Client: The target is a DUF6054 family protein from Streptococcus, possibly just one domain of it: MDLRAKQLIGNFSATLEEVTALLKEQLEGKLIFESWRTTTDTKVVLLIFEYYYIVSGGAVFSNSESSSLTIMLTQNPDYQTADLVGSGHGGRMFSEIGQNWSHVLDAEKILYRNGFSNYR

The starting design is a nanobody: EVQLVESGGGLVQAGGSLGLSCSASGLTFSNTAFGWYRQAPGKQREFVARIFVSGGTYYADTVKGRFTISRDNAKNTVYLQMNSLKPEDTAVYYCSSNVNPFDTYWGQGTLVTVSS

In silico complex, binder last:
Amino acid sequence: MDLRAKQLIGNFSATLEEVTALLKEQLEGKLIFESWRTTTDTKVVLLIFEYYYIVSGGAVFSNSESSSLTIMLTQNPDYQTADLVGSGHGGRMFSEIGQNWSHVLDAEKILYRNGFSNYR
Amino acid sequence: EVQLVESGGGLVQAGGSLGLSCSASGLTFSNTAFGWYRQAPGKQREFVARIFVSGGTYYADTVKGRFTISRDNAKNTVYLQMNSLKPEDTAVYYCSSNVNPFDTYWGQGTLVTVSS
Repeated sequence: MDLRAKQLIGNFSATLEEVTALLKEQLEGKLIFESWRTTTDTKVVLLIFEYYYIVSGGAVFSNSESSSLTIMLTQNPDYQTADLVGSGHGGRMFSEIGQNWSHVLDAEKILYRNGFSNYR
Repeated sequence: EVQLVESGGGLVQAGGSLGLSCSASGLTFSNTAFGWYRQAPGKQREFVARIFVSGGTYYADTVKGRFTISRDNAKNTVYLQMNSLKPEDTAVYYCSSNVNPFDTYWGQGTLVTVSS
């Protein structure tokens, strides 16, 4: 199993709702799960995107070739954070580590544009 | 050097309104989020409101519907309009800014007293 993870901290450039909308608009994966939790001072959203691949070159197709991107966004009065995890099972035809890494980097790029950065 | 200066505090009767201002300098105002916090005597400082760089806003449950945060990028000023004030709103109000994810700057505070 290939796993790619990133942890980012935000500067309150955009709300979690605004960031979620951008992720849903700009990421190519299929959103398969979205769950919001709100307490008195903390808001969390969990998003799961699924990426589905069709192998060409002789019309070979395999439904077992997929990957997922999990995003958790957290906001309280003092912090915004994002946790990005790419995972999935892929054969050699789907670029195992590279595909999971690519999806994480796509989300990271969107988050960077919206005030997130790496931890110090 | 980042400086935040609050003004507009004072004495007001319950049910009344008061507007606070926070003048900011030493930062790129249009790329900075701002917040208001308050601290009553003997209590921990608590969050009141935040205005995001995007213009989005977020409020503590205790002030939703009564307080409005806003900003004027041309004047480098953040505002807190407080309506329907209650004695429980009595506190020193602090302006804050998040210039980057790692640093929060604070003003000196302005006292708001709400009498019954």

How does it sit?

Consultant: Every structure and outcome here is predicted, and none is measured. Numbering runs sequentially along each chain. The nanobody's CDR2 lies along target residues F12 to T15, with V53 and S54 pairing backbone to backbone with that stretch. Binder A33, R50, F52 and N98 gather around target F12. Framework Y37 and F47 meet the target loop carrying P77 and D78. In CDR3, P101 and F102 rest on target I9, and D103 forms a salt bridge with target R120.

Client: The first candidate combines S54T in CDR2 with F102Y in CDR3. How does it compare?

Consultant: Predicted affinity is much higher. T54 keeps serine's hydrogen bonds to target S13 and E18, and with its extra methyl group it packs against A14 and E18. Y102 still leans on target I9 and R120, giving up packing on Y119 but gaining hydrogen bonds to the backbone of N118 and R120. Either substitution or both could be responsible. Both carry forward into the baseline, the best design so far.

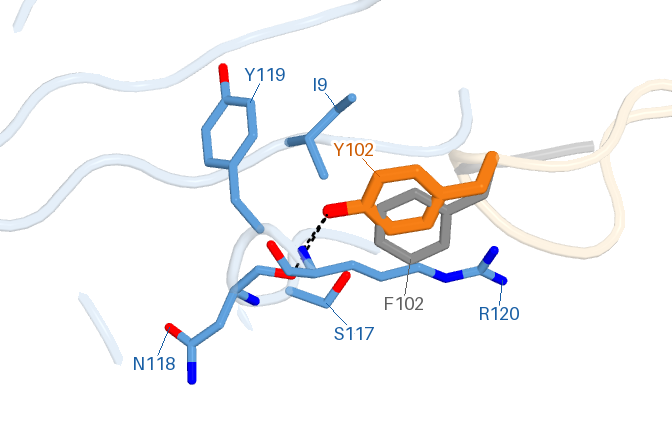
F102Y beside target I9, N118, Y119 and R120, with the old side chain gray, the new one orange and target residues blue. Each close-up shows one of several predicted models, with close polar atoms joined by dashes; the description keeps to bonds found in a majority of the models.

Client: What does P101F do in CDR3?

Consultant: It makes predicted affinity much lower. Proline fits against target I9, G10 and N11, whereas the phenylalanine candidate has no reliable placement on the target. A compact ring that also restrains the loop probably suits this spot better than a bulky aromatic one.

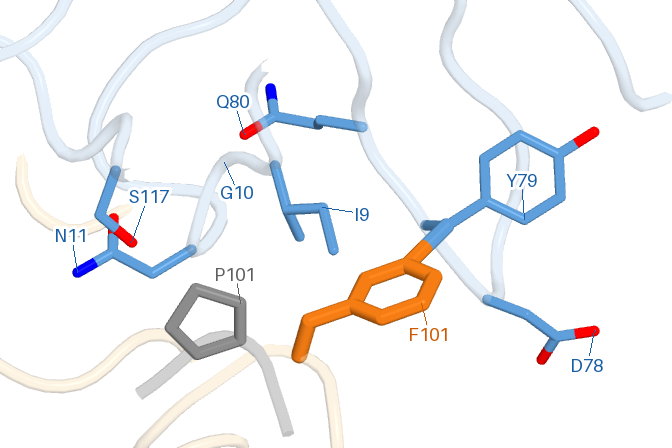
P101F with target I9, G10 and N11.

Client: And V53L, in CDR2?

Consultant: Predicted affinity is far lower. V53 makes backbone hydrogen bonds with target F12 and S13 and nestles against S13. With leucine, no convincing complex emerges. Valine branches close to the backbone and favors an extended chain, so it may support that pairing in a way the longer leucine cannot.

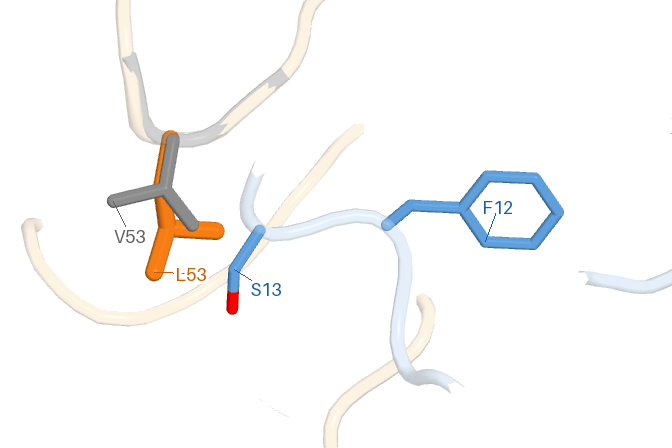
V53L with target F12 and S13.

Client: How about F52Y together with D103W?

Consultant: The pair gives much lower predicted affinity. F52 lies across target F12 to T15 and Q75, while D103 only grazes target R120 in this baseline. The candidate's position is too uncertain to read new contacts. A hydroxyl added to so enclosed a ring is a plausible problem, but the tryptophan could also be to blame.

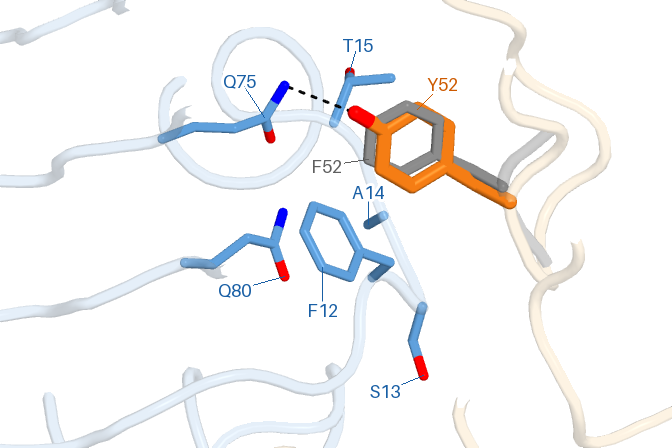
F52Y with target F12 to T15 and Q75.

Client: What happens with N100G in CDR3?

Consultant: Predicted affinity is lower. N100 brushes target N11 and R120, and glycine keeps only the faint touch on N11. Binder Y37 also loses its hydrogen bond to target D78. Such marginal contacts explain little, though glycine may leave the loop too flexible.

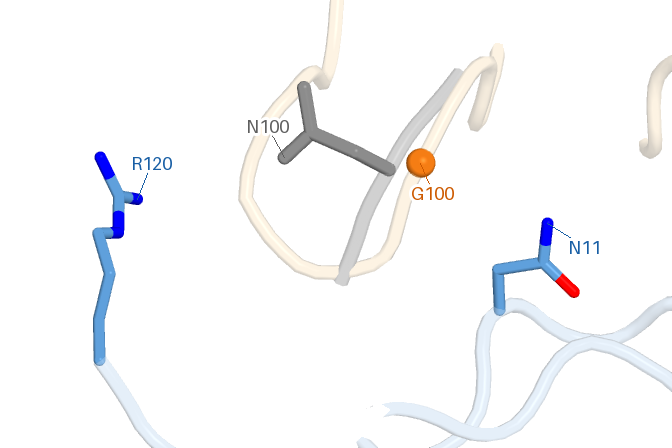
N100G with target N11 and R120.

Client: Where does Y102S land?

Consultant: Far lower in predicted affinity. Tyrosine packs against target I9 and R120 and reaches the backbone of N118 and R120, while serine holds no lasting contact. A hydroxyl alone is apparently not enough without the ring to cover that surface and carry it within reach.

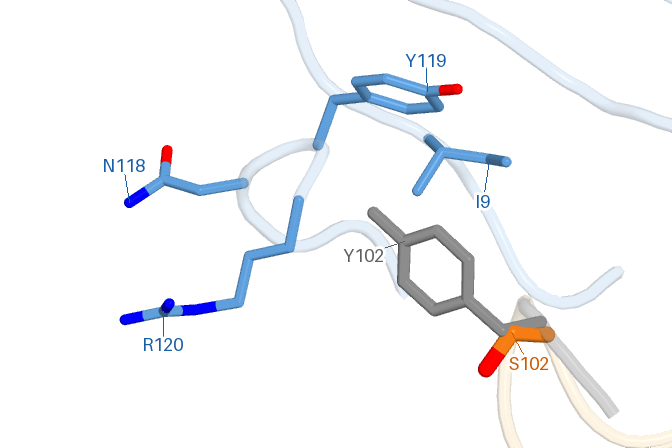
Y102S with target I9, N118 and R120.

Client: What about Y58W, at the end of CDR2?

Consultant: Predicted affinity is higher. Tyrosine hydrogen-bonds to the backbone of target D41 and rests on P77. Tryptophan trades that bond for packing across target D41, Q75, N76 and P77. The broader coverage seems to outweigh both the lost bond and the loss of binder Y37's bond to target D78. W58 joins T54 and Y102 in the baseline.

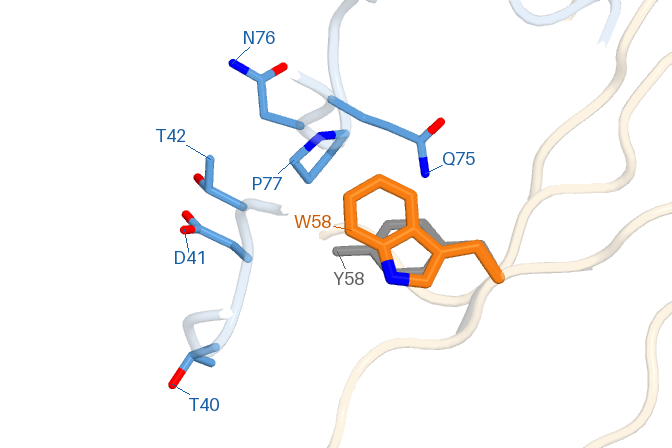
Y58W with target D41, Q75, N76 and P77.

Client: Suppose G56R comes with W58E?

Consultant: Then predicted affinity is much lower. Where glycine skims target T15, R56 packs on T15 and E18 and forms a salt bridge with E18. E58 makes a salt bridge with target K43 and a hydrogen bond with Q75, but sits near the like charge of E17. Tryptophan's broad packing is gone, and binder F52 loses its hold on target Q75. The new polar contacts apparently cannot compensate, though the two substitutions' effects cannot be separated.

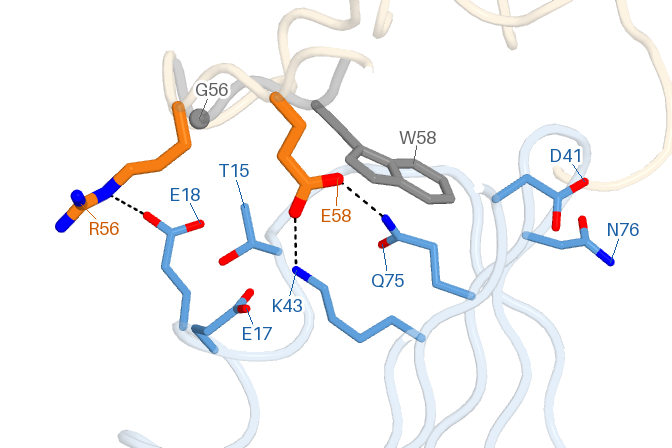
W58E and G56R with target T15, E17, E18, K43 and Q75.

Client: How does F52L fare with D103L?

Consultant: This candidate's predicted affinity is far lower. No dependable arrangement replaces the one in which F52 covers target F12 to T15 and Q75. Since D103 hardly meets target R120, the missing aromatic ring is the likelier cause, but this pair cannot establish that.

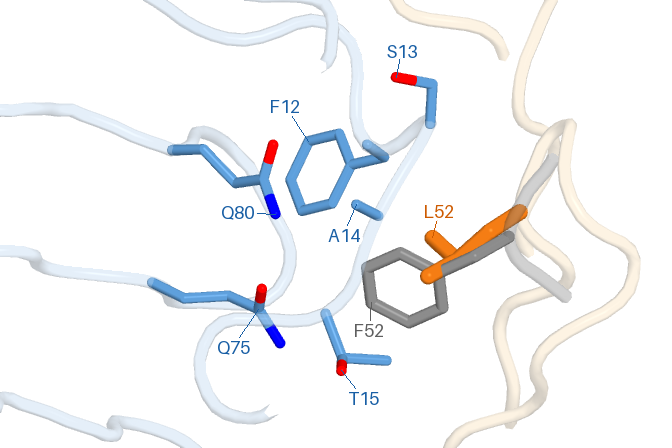
F52L with target F12 to T15 and Q75.

Client: And F52D by itself?

Consultant: Predicted affinity is again much lower. The nanobody adopts a different pose, in which D52 has left phenylalanine's patch and merely brushes target R120. A small charged side chain is costly to bury and probably cannot replace the ring's packing.

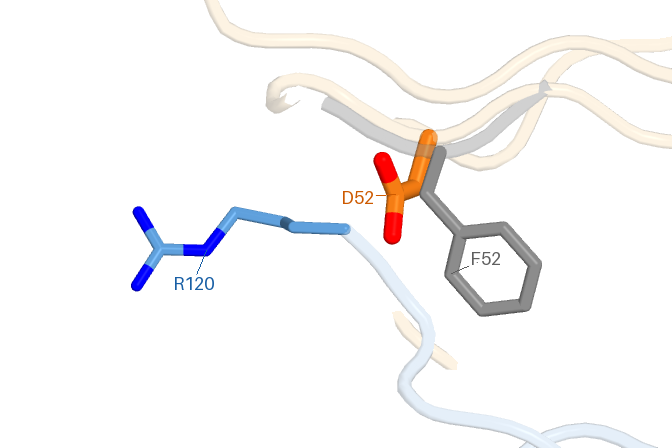
F52D with target R120, the baseline binder overlaid on the candidate's pose.

Client: What comes of T54A?

Consultant: A much lower predicted affinity. Alanine keeps the backbone hydrogen bond with target S13, but loses threonine's packing on A14 and E18 and its hydrogen bond to E18. That suggests the side chain matters here in addition to the backbone pairing.

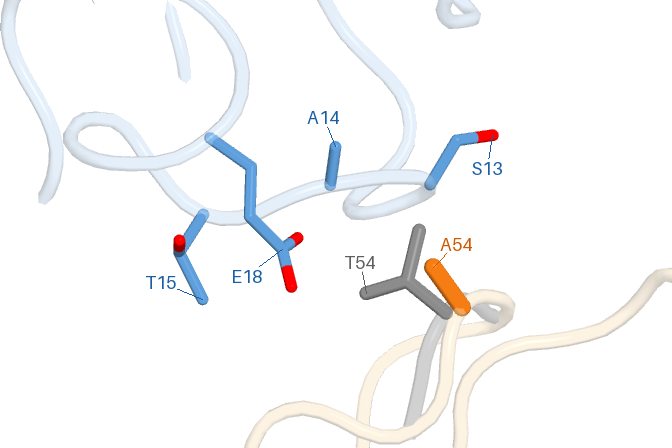
T54A with target S13, A14 and E18.

Client: Next is R50F, at the start of CDR2.

Consultant: Predicted affinity comes out far lower. Arginine both packs against target F12 and donates a hydrogen bond to the backbone of P77. The phenylalanine candidate cannot be placed with confidence. A ring might offer packing, but it has no donor to link those two parts of the target.

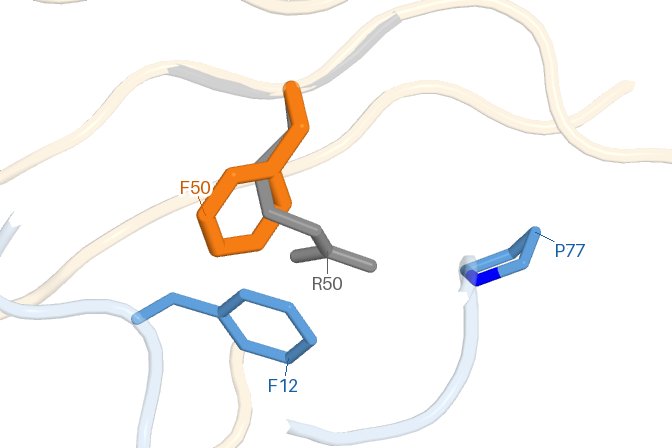
R50F with target F12 and P77, the candidate overlaid on the baseline's pose.

Client: What is the result of F52P plus W58D?

Consultant: Predicted affinity is much lower, and the binding geometry is unresolved. The candidate removes both the ring over target F12 to T15 and the ring over D41 and Q75 to P77. Proline may also distort CDR2, and aspartate could put a negative charge near target D41. Either substitution might account for the result.

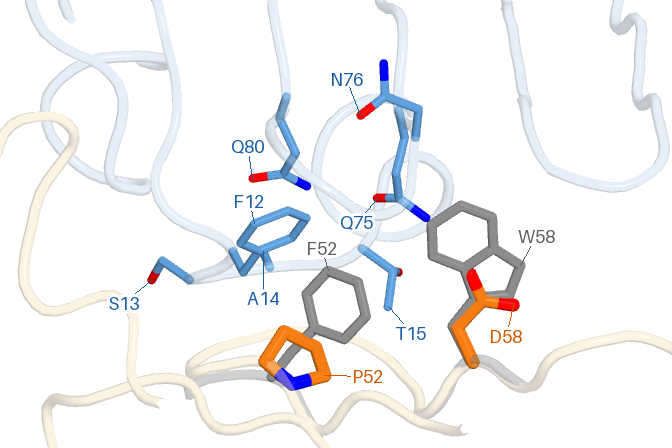
F52P and W58D with target F12 to T15, Q75 and N76, the candidate overlaid on the baseline's pose.

Client: How does W58Y do alongside V99P?

Consultant: Together they leave predicted affinity far lower. Y58 regains its hydrogen bond to the backbone of target D41 but lacks tryptophan's wide packing. In CDR3, P99 just grazes target N11, as valine does, yet binder Y102 loses its bond to the backbone of target R120. The earlier comparison at position 58 suggests tyrosine costs something, and proline may add to that by reshaping CDR3.

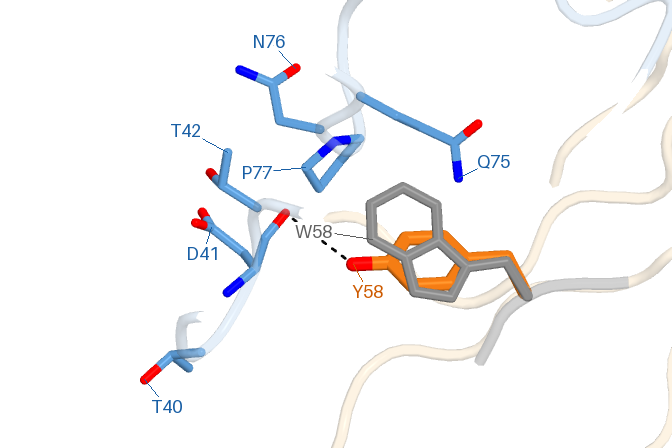
W58Y with target D41, Q75, N76 and P77.

Client: What about the charge reversal D103K?

Consultant: Predicted affinity is lower. Aspartate has only a glancing contact with target R120, and lysine has no persistent contact at all. So little contact is lost that the cause is uncertain, although a positive charge near that arginine may be unfavorable.

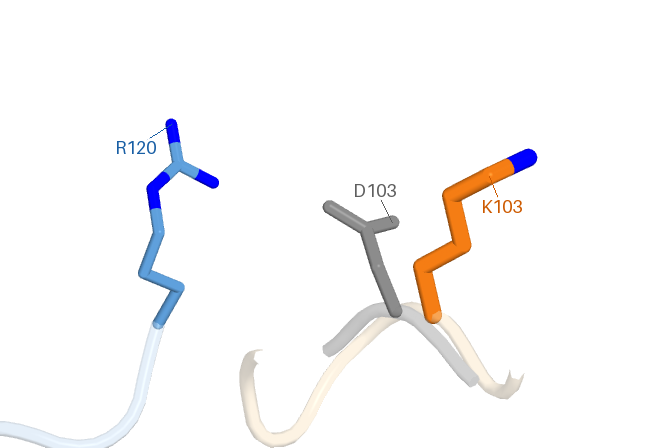
D103K with target R120.

Client: And G56Y with D103E?

Consultant: For that pair, predicted affinity is much lower. Y56 packs on target T15, which glycine only skims, while E103 loses aspartate's light touch on target R120. Binder Y37 regains its bond to target D78. However, binder F52's packing and V53's backbone bond with target S13 both disappear, as does Y102's bond to the R120 backbone. The interface seems to shift at the expense of established contacts, and it is unclear which substitution moves it.

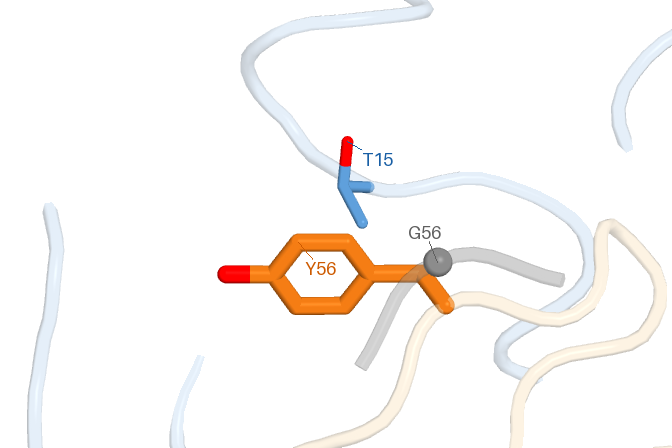
G56Y with target T15.

Client: What does F52L do alone?

Consultant: Even alone, it makes predicted affinity far lower and leaves no trustworthy pose. So the earlier pairing does not need D103L to explain its drop. Leucine is hydrophobic, but the surface formed by target F12 to T15 and Q75 appears to need phenylalanine's broad, flat shape.

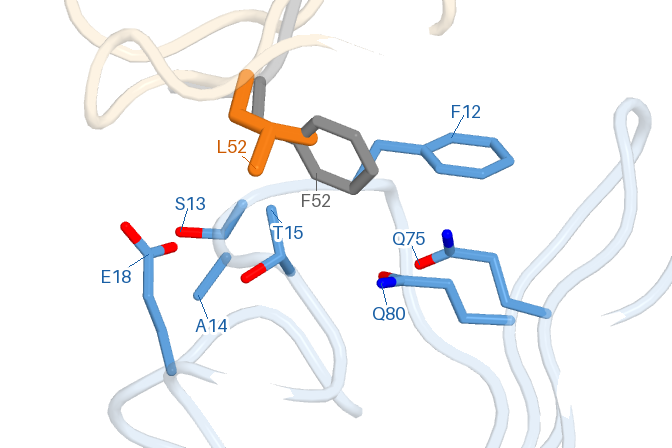
F52L with target F12 to T15 and Q75, the candidate overlaid on the baseline's pose.

Client: How about R50S combined with V53L?

Consultant: Predicted affinity is much lower, with no settled position for the nanobody. Serine is probably too short to span target F12 and P77 as arginine does, and leucine replaces the valine that pairs with target F12 and S13. V53L already causes a large drop alone, so serine's own cost is unknown.

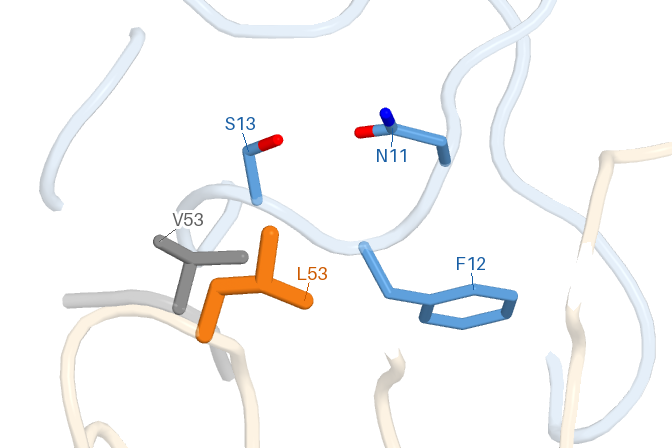
V53L with target N11, F12 and S13.

Client: And V53F?

Consultant: Its predicted affinity is far lower. Phenylalanine keeps valine's backbone bonds with target F12 and S13 and its packing on S13, while neighboring binder T54 stops packing on target E18. That small change does not fully explain so large a drop. Together with the leucine result, it suggests this position prefers valine's compact, branched shape.

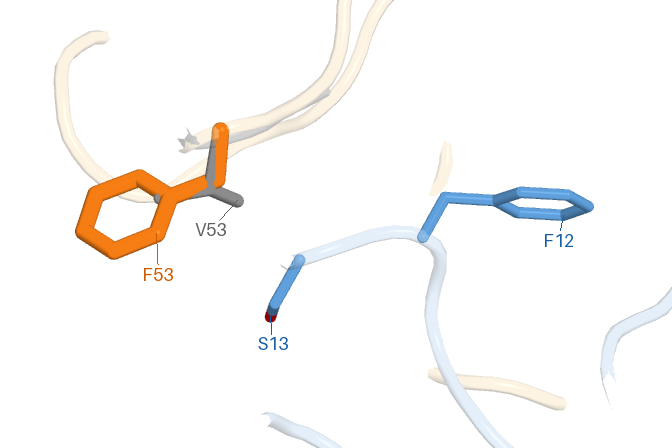
V53F with target F12 and S13.

Client: Which design is best overall?

Consultant: The one carrying S54T, Y58W and F102Y. Its predicted affinity is much higher than the starting design's, and its interface is modelled with confidence.

Its sequence is: EVQLVESGGGLVQAGGSLGLSCSASGLTFSNTAFGWYRQAPGKQREFVARIFVTGGTWYADTVKGRFTISRDNAKNTVYLQMNSLKPEDTAVYYCSSNVNPYDTYWGQGTLVTVSS

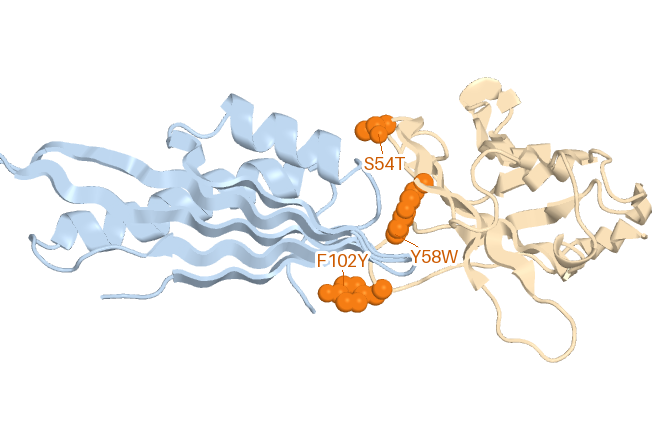
The whole final complex, with the target pale blue, the binder pale orange and the side chains that differ from the start as orange spheres.

Client: So what does this target want from a binder?

Consultant: The predictions favor a CDR2 that pairs backbone to backbone with target F12 and S13. On the binder, that means phenylalanine's flat ring at 52, a compact valine at 53, and a small hydroxyl-bearing side chain at 54, here threonine, to reach target E18. Arginine at 50 links target F12 to the P77 backbone, and tryptophan at 58 spreads over target D41 and Q75 to P77. Binder A33 and N98 against target F12, and Y37 and F47 against P77, are present throughout the baselines but untested.

In CDR3, the predictions favor proline at 101 against target I9 and N11, and an aromatic ring at 102, here tyrosine, which packs on I9 and hydrogen-bonds to the R120 backbone.

They argue against leucine or aspartate at 52, more bulk at 53 or 101, phenylalanine at 50, and trimming the side chains at 54 or 102. Glycine at 100 and lysine at 103 also lower predicted affinity, despite lying at the fringe. Finally, avoid gaining contacts at the edge at the expense of the central packing and backbone pairing, because the candidates that make that trade have lower predicted affinity.